Scientist: The target is a putative acetyltransferase from Lactobacillaceae: MWHIKSFNELTNQEIWAIYRARAAVFVVDQQSLYQDVDEVDLEALHVFYEEDGELLAYGRVFVKEGDILSFGRVLTVPAARGRGLGKELIQQMMTVMAERFDQKDIEIEAQQHVIELYKRFGFTEVGDIFMDAGVPHILMVTQNEAATK

The starting design is a 72-residue minibinder: QRRNLAGLSARAMLVFSELRALRLPPERREEMIRRIRALFREFAGRHGGNWKAVLRDPEHAERLREIYREYQ

In silico complex, binder last:
Amino acid sequence: MWHIKSFNELTNQEIWAIYRARAAVFVVDQQSLYQDVDEVDLEALHVFYEEDGELLAYGRVFVKEGDILSFGRVLTVPAARGRGLGKELIQQMMTVMAERFDQKDIEIEAQQHVIELYKRFGFTEVGDIFMDAGVPHILMVTQNEAATK
Amino acid sequence: QRRNLAGLSARAMLVFSELRALRLPPERREEMIRRIRALFREFAGRHGGNWKAVLRDPEHAERLREIYREYQ
């Protein structure tokens, strides 16, 4: 089932599962040395799919400089492949941003291989491809359309 | 609501400049996007491809503010 939780709403087991999955994907699998666990985790909404106590998909939604919405740490575990959970995760985060946030602008750091998926959600590339810890990325932007105030 | 652009990083200015361009008529939009991307490549060259340095560079931010103001 899908969960949407602030840091303080996360259980100890959920925090453990999130950081274990992020370390496996972003540090071990990508062989990248960087500070994965950061202060954004304390302020973010954590969006994740859990099935039988197993974390299968995860992302975090947060506000950055300039009153701009973002999300990141997007992952699906190998066991979730072929189930469409990656697309569902993006939809869940877009819905959360539309329903719970007043910010009008969304900006993300997209890995190059998922650019076309994000374009289907209305994102447009900004700038050019860049390497972050050996992984090609691009900035992408869109507007938070359901935020009406 | 008018945004206060003074002091914003190059990253924030890049986002706002691209979003401004998307609201322009096609000819003006293409012109502004070409300038934004040329500027990004210029600073990418200065920083040897270090994208964090490109996005933090205060001169890059100021140059983006100048472009943004031309298309208001």

What is the site like?

Colleague: It is a patch of target strands and adjoining loops, where acidic residues such as Asp105, Glu107 and Glu109 mix with nonpolar ones such as Ile68, Val126 and Val141. Structures and outcomes here are all computed, with no assay behind them. Each step is compared with the best design so far, the reference. Initially that is the starting design, which cannot be placed reliably on the target.

Scientist: Step 1 is R37E/W51F, in the binder's second and third helices. Does it improve predicted binding, or is it a liability?

Colleague: Neither Arg37 nor Trp51 has a dependable partner, and the pair is a predicted liability. Placement stays uncertain, and the charge reversal can't be separated from the smaller ring.

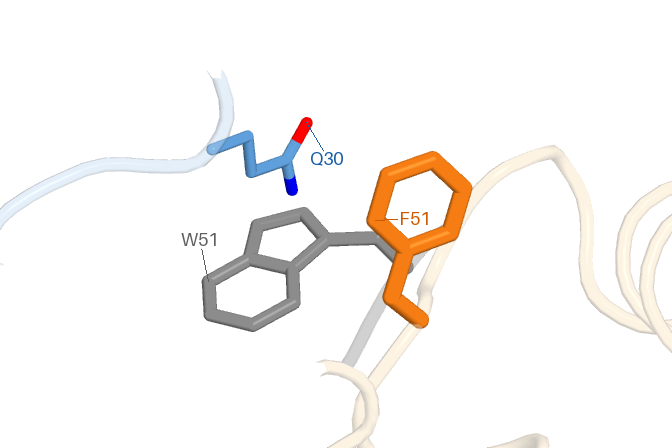
W51F near target Gln30, with the old binder overlaid on the new pose; the old side chain is gray, the new one orange and target residues blue. Dashes in these pictures mark polar contacts in a single prediction; a bond that most other predictions lack is treated as absent in the text.

Scientist: Does V15M, in the first helix, make the modelled association less stable?

Colleague: Val15's contacts are unknown, but yes, it does. Methionine is longer and more flexible than valine, though no trustworthy pose links that to the result.

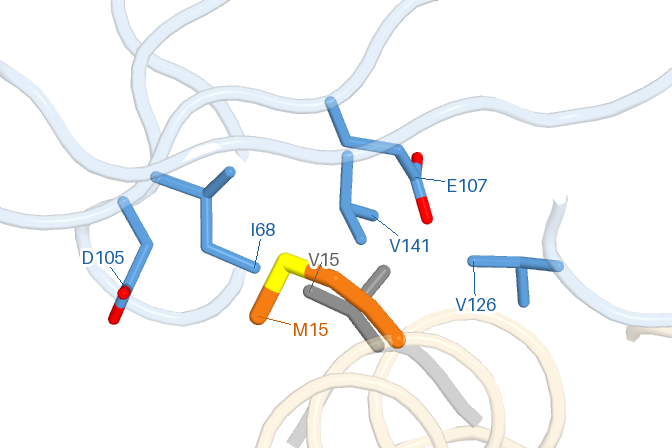
V15M beside target Ile68, Glu107 and Val141.

Scientist: Quick check on L14E/V15R, in the same helix: gain, loss, or wash?

Colleague: A predicted loss. Two nonpolar side chains become charged, but neither design docks convincingly, so the cause is open.

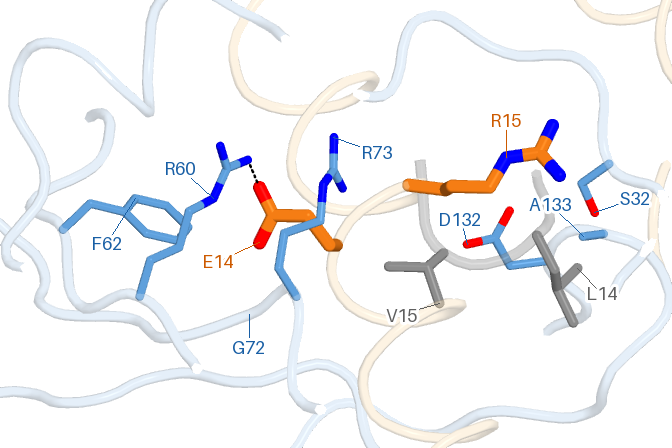
L14E/V15R near target Arg60, Phe62 and Arg73, with the old binder overlaid on the new pose.

Scientist: Is A12G, also in the first helix, bad news for binding?

Colleague: Yes, it is predicted to be. There are no firm contacts before or after. Glycine tends to loosen helices, which might contribute.

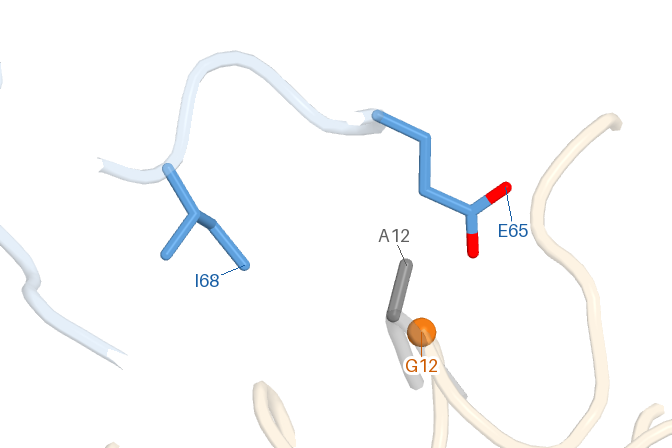
A12G beside target Glu65 and Ile68.

Scientist: Does R37E alone help, or is it a liability?

Colleague: It's a computed liability even without W51F. With the binder's position unresolved, no particular interaction accounts for it.

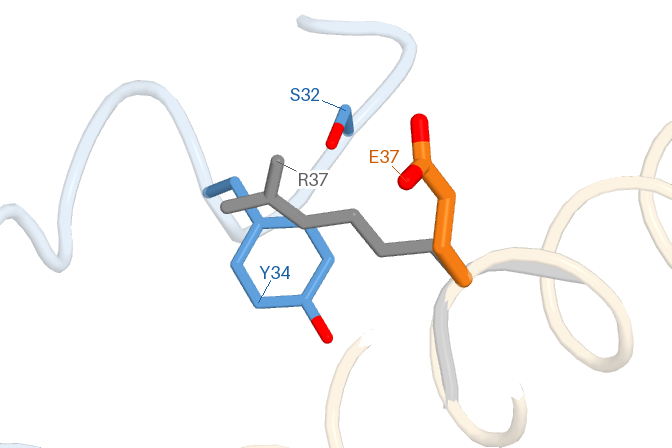
R37E near target Ser32 and Tyr34, with the old binder overlaid on the new pose.

Scientist: L8R/L55M replaces leucines in a binder loop and the third helix. Does association become less stable?

Colleague: Yes, it is expected to. Neither position has reliable contacts in either design, and either mutation could be responsible.

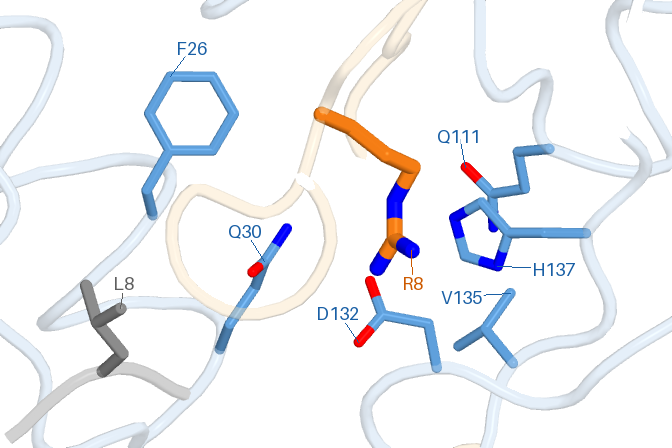
L8R near target Phe26, Gln111 and His137, with the old binder overlaid on the new pose.

Scientist: And S9H, in that binder loop: gain, loss, or wash?

Colleague: A modelled loss. Histidine is bulkier than serine, but the geometry is too uncertain to blame crowding.

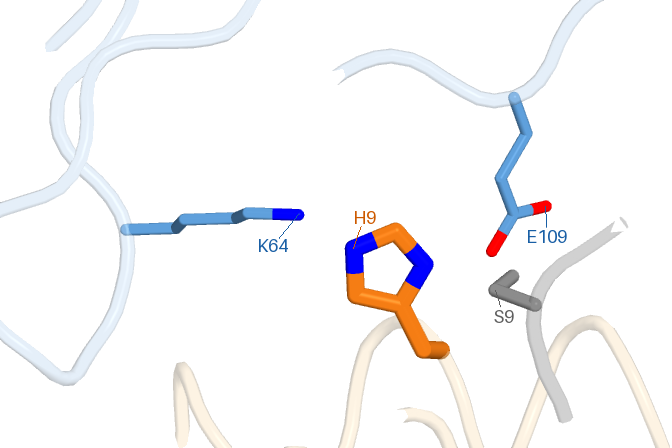
S9H near target Lys64 and Glu109, with the old binder overlaid on the new pose.

Scientist: Is W51Y, in the third helix, bad news?

Colleague: Neither good nor bad, by prediction. One aromatic replaces another, placement remains unsettled, and the starting design is still the reference.

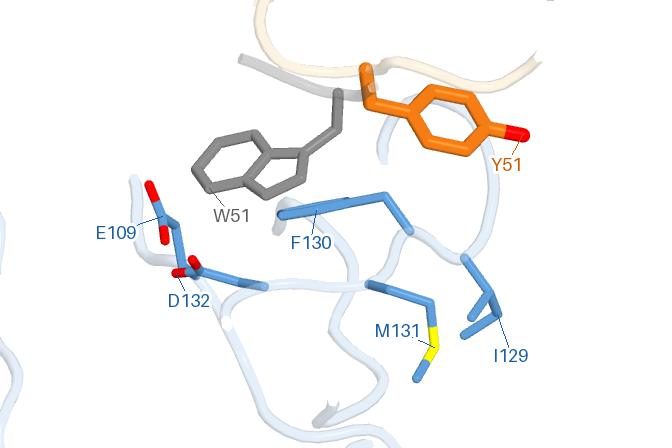
W51Y beside target Glu109, Phe130 and Asp132.

Scientist: Does L22R, in the first helix, improve binding, or is it a liability?

Colleague: Leu22 has no assignable partner, and the mutation improves predicted binding. The binder now takes a well-defined pose, with Arg22 resting against target Thr124 and hydrogen bonding to it. Leucine's side chain cannot make that bond, so arginine may help fix the helix in place. L22R joins the reference.

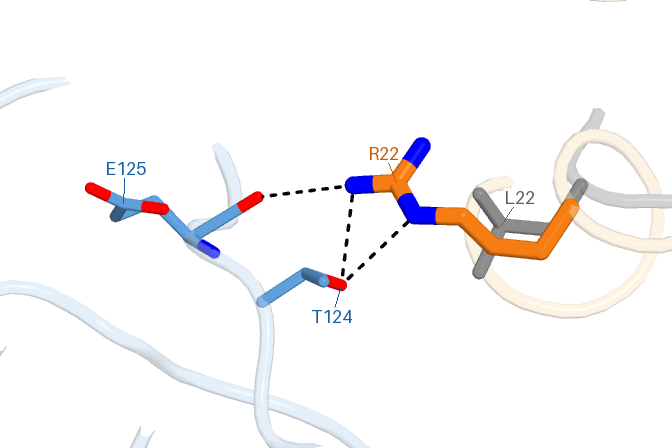
L22R beside target Thr124 and Glu125.

Scientist: Does V15I make association less stable?

Colleague: In the new reference, binder Val15 nestles among target Ile68, Glu107 and Val141. Yes, modelled association becomes less stable, and the pose turns uncertain. Isoleucine adds just one carbon, suggesting limited room. That would fit the earlier results with the larger methionine and arginine, although arginine came with another mutation.

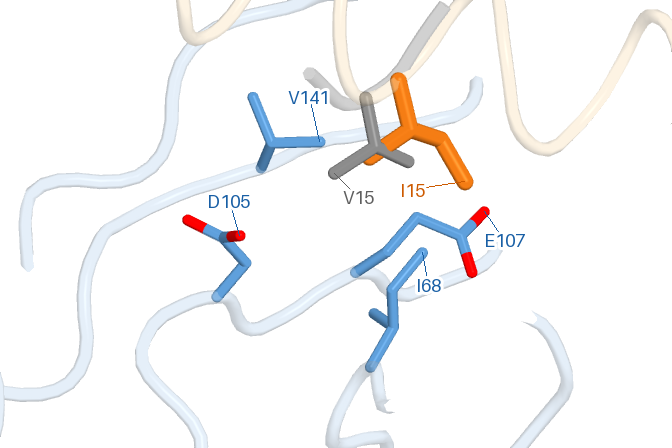
V15I among target Ile68, Glu107 and Val141.

Scientist: R11G, in the first helix: gain, loss, or wash?

Colleague: Binder Arg11 forms salt bridges with target Glu107 and Glu109 and lies against Glu109 and Leu139, although the target's positive Lys64 is close. The prediction is a large loss, with no dependable placement left. Glycine removes the charge pairing and may also weaken the helix.

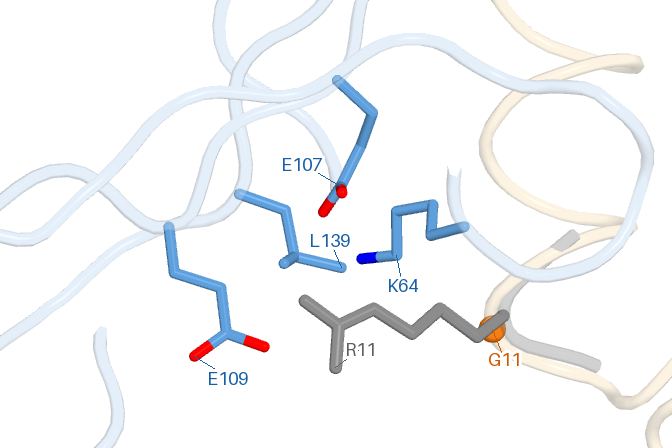
R11G near target Lys64, Glu107, Glu109 and Leu139.

Scientist: Is R37L bad news for binding?

Colleague: Binder Arg37 hydrogen bonds to the backbone of target Gly127. Yes, the prediction is very bad news, and the binder no longer docks clearly. Leucine, like the earlier glutamate, lacks arginine's reach and hydrogen bond donors, which may matter beside this target loop.

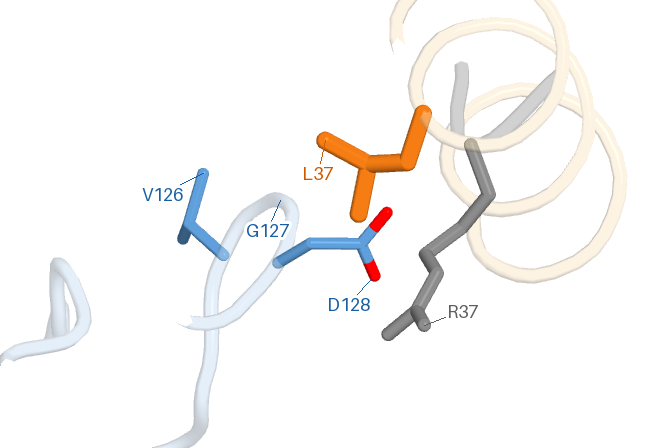
R37L near target Val126, Gly127 and Asp128, with the variant overlaid on the earlier pose.

Scientist: Does R11L/F40L improve binding, or is it a liability?

Colleague: Binder Arg11 holds those salt bridges, while Phe40, in the second helix, leans on target Gly127 and Asp128. The pair is a major predicted liability and leaves the pose in doubt. Losing arginine's charge could be enough, but the share due to F40L is unknown.

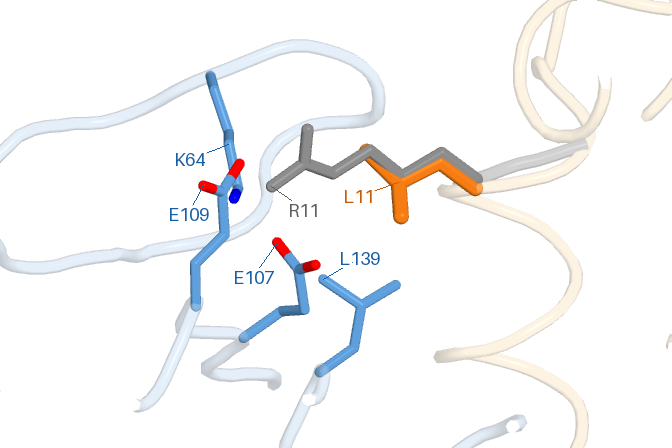
R11L near target Glu107, Glu109 and Leu139, with the variant overlaid on the earlier pose.

Scientist: Does W51F by itself destabilize the association?

Colleague: Binder Trp51 touches target Glu109, Phe130 and Asp132. No, computed stability is about the same. Phenylalanine keeps only the contact with Phe130, suggesting that aromatic packing suffices here. The reference retains tryptophan.

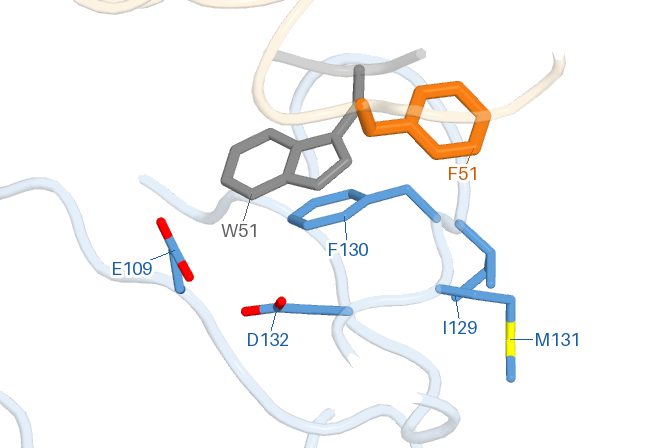
W51F beside target Glu109, Phe130 and Asp132.

Scientist: R22L/F40R: gain, loss, or wash?

Colleague: Binder Arg22 bonds to target Thr124, and binder Phe40 covers target Gly127 and Asp128. It's a predicted loss, with unreliable placement. Undoing the helpful L22R is a plausible cause, so this says little about F40R alone.

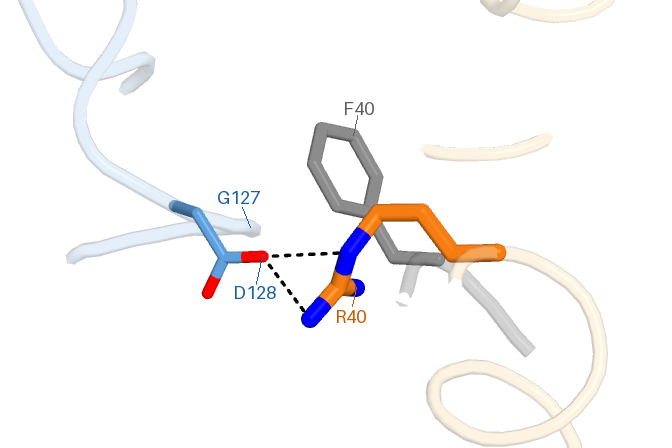
F40R beside target Gly127 and Asp128.

Scientist: Is R11T bad news?

Colleague: It again replaces the arginine paired with target Glu107 and Glu109. Yes, predicted binding is far worse, and no clear pose remains. Threonine is polar but short and uncharged. Glycine, leucine and threonine all lack a long, positive side chain, which is probably what this acidic patch needs.

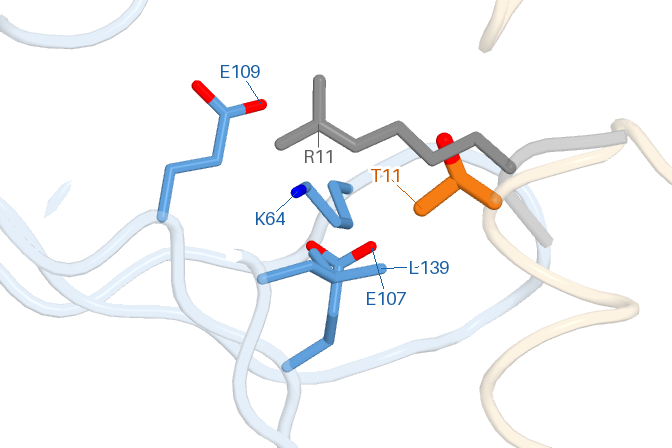
R11T near target Lys64, Glu107, Glu109 and Leu139.

Scientist: Does F16I, in the first helix, improve binding, or is it a liability?

Colleague: Binder Phe16 sits against target Gly66 and Ile68. The mutation greatly improves predicted binding and joins the reference. Ile16 touches only Ile68, but other contacts shift. Binder Leu8 meets target Gly66, binder Ala12 meets target Glu65, and binder Arg23 forms a salt bridge with target Asp105.

Meanwhile, the binder gives up Arg37's bond to target Gly127, Trp51's contact with target Asp132 and Leu55's with target Leu139. The smaller side chain may let the first helix seat better. That Arg37 bond is evidently dispensable here, so it may not fully explain the R37L result.

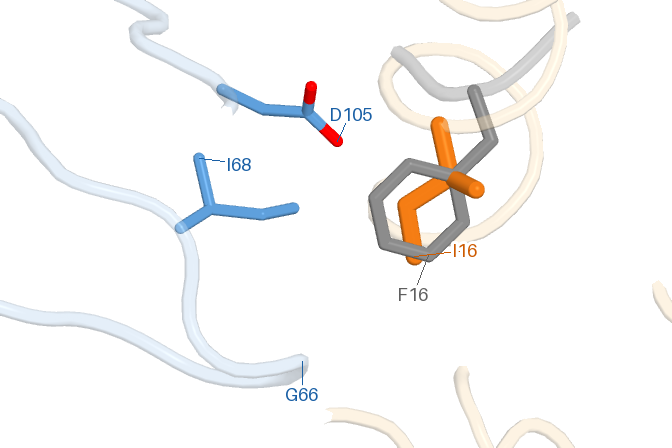
F16I near target Gly66, Ile68 and Asp105.

Scientist: Does L8R/E18H make association less stable?

Colleague: In the binder's loop, Leu8 touches target Glu65 and Gly66, and in its first helix, Glu18 touches target Val126. No, modelled association becomes more stable, and both mutations are kept. Arg8 makes a salt bridge with target Asp67, while His18 hydrogen bonds to target Thr124 and fits against Val126 and Val141.

Binder Arg11 gains a salt bridge with target Glu65 and shifts its packing from Glu109 to Lys64 and Glu107. Target Glu65 loses its contact with binder Ala12 and its bond to the backbone of binder Ser9. Adding a positive charge and removing a negative one probably suits this acidic surface, but neither mutation is isolated. L8R also appeared in an unfavorable pair earlier, so its partner or background may matter.

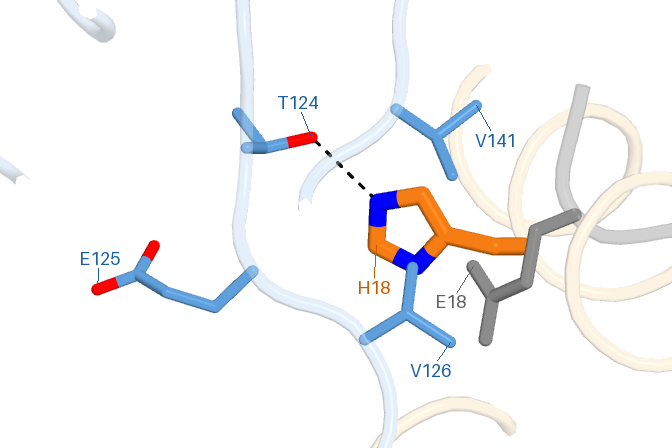
E18H beside target Thr124, Val126 and Val141.

Scientist: Which design is best overall?

Colleague: The one carrying L8R/F16I/E18H/L22R, which has a confidently modelled interface and is predicted to bind far better than the start: QRRNLAGRSARAMLVISHLRARRLPPERREEMIRRIRALFREFAGRHGGNWKAVLRDPEHAERLREIYREYQ

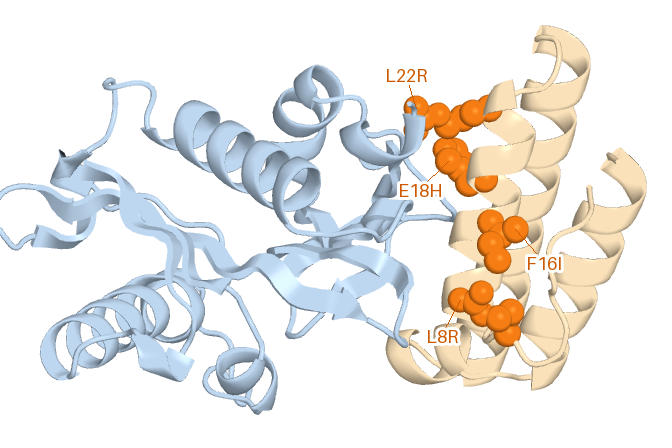
The whole final complex, with the target pale blue, the binder pale orange and side chains that differ from the start as orange spheres.

Scientist: So what does this target want from a binder?

Colleague: The predictions favor long, positive side chains facing its acidic residues. Binder Arg11 is the clearest case, pairing with target Glu65, Glu107 and Glu109. Binder Arg8 and Arg41 add salt bridges to target Asp67 and Asp128, respectively, though neither is tested alone. Near target Thr124, the predictions favor hydrogen bonding from binder His18 and Arg22, with the latter also reaching the backbone of target Gly122 and Val141.

For packing, they favor compact nonpolar residues in the binder's first helix, with valine at 15 and isoleucine over phenylalanine at 16. Binder Arg37 and Phe40 lie against target Gly127 and Asp128, and an aromatic at binder position 51 meets target Phe130, with some freedom in ring type. The predictions argue against removing Arg11's charge, replacing Arg37 with leucine or glutamate, enlarging Val15, or putting glycine at position 11 or 12 of the binder.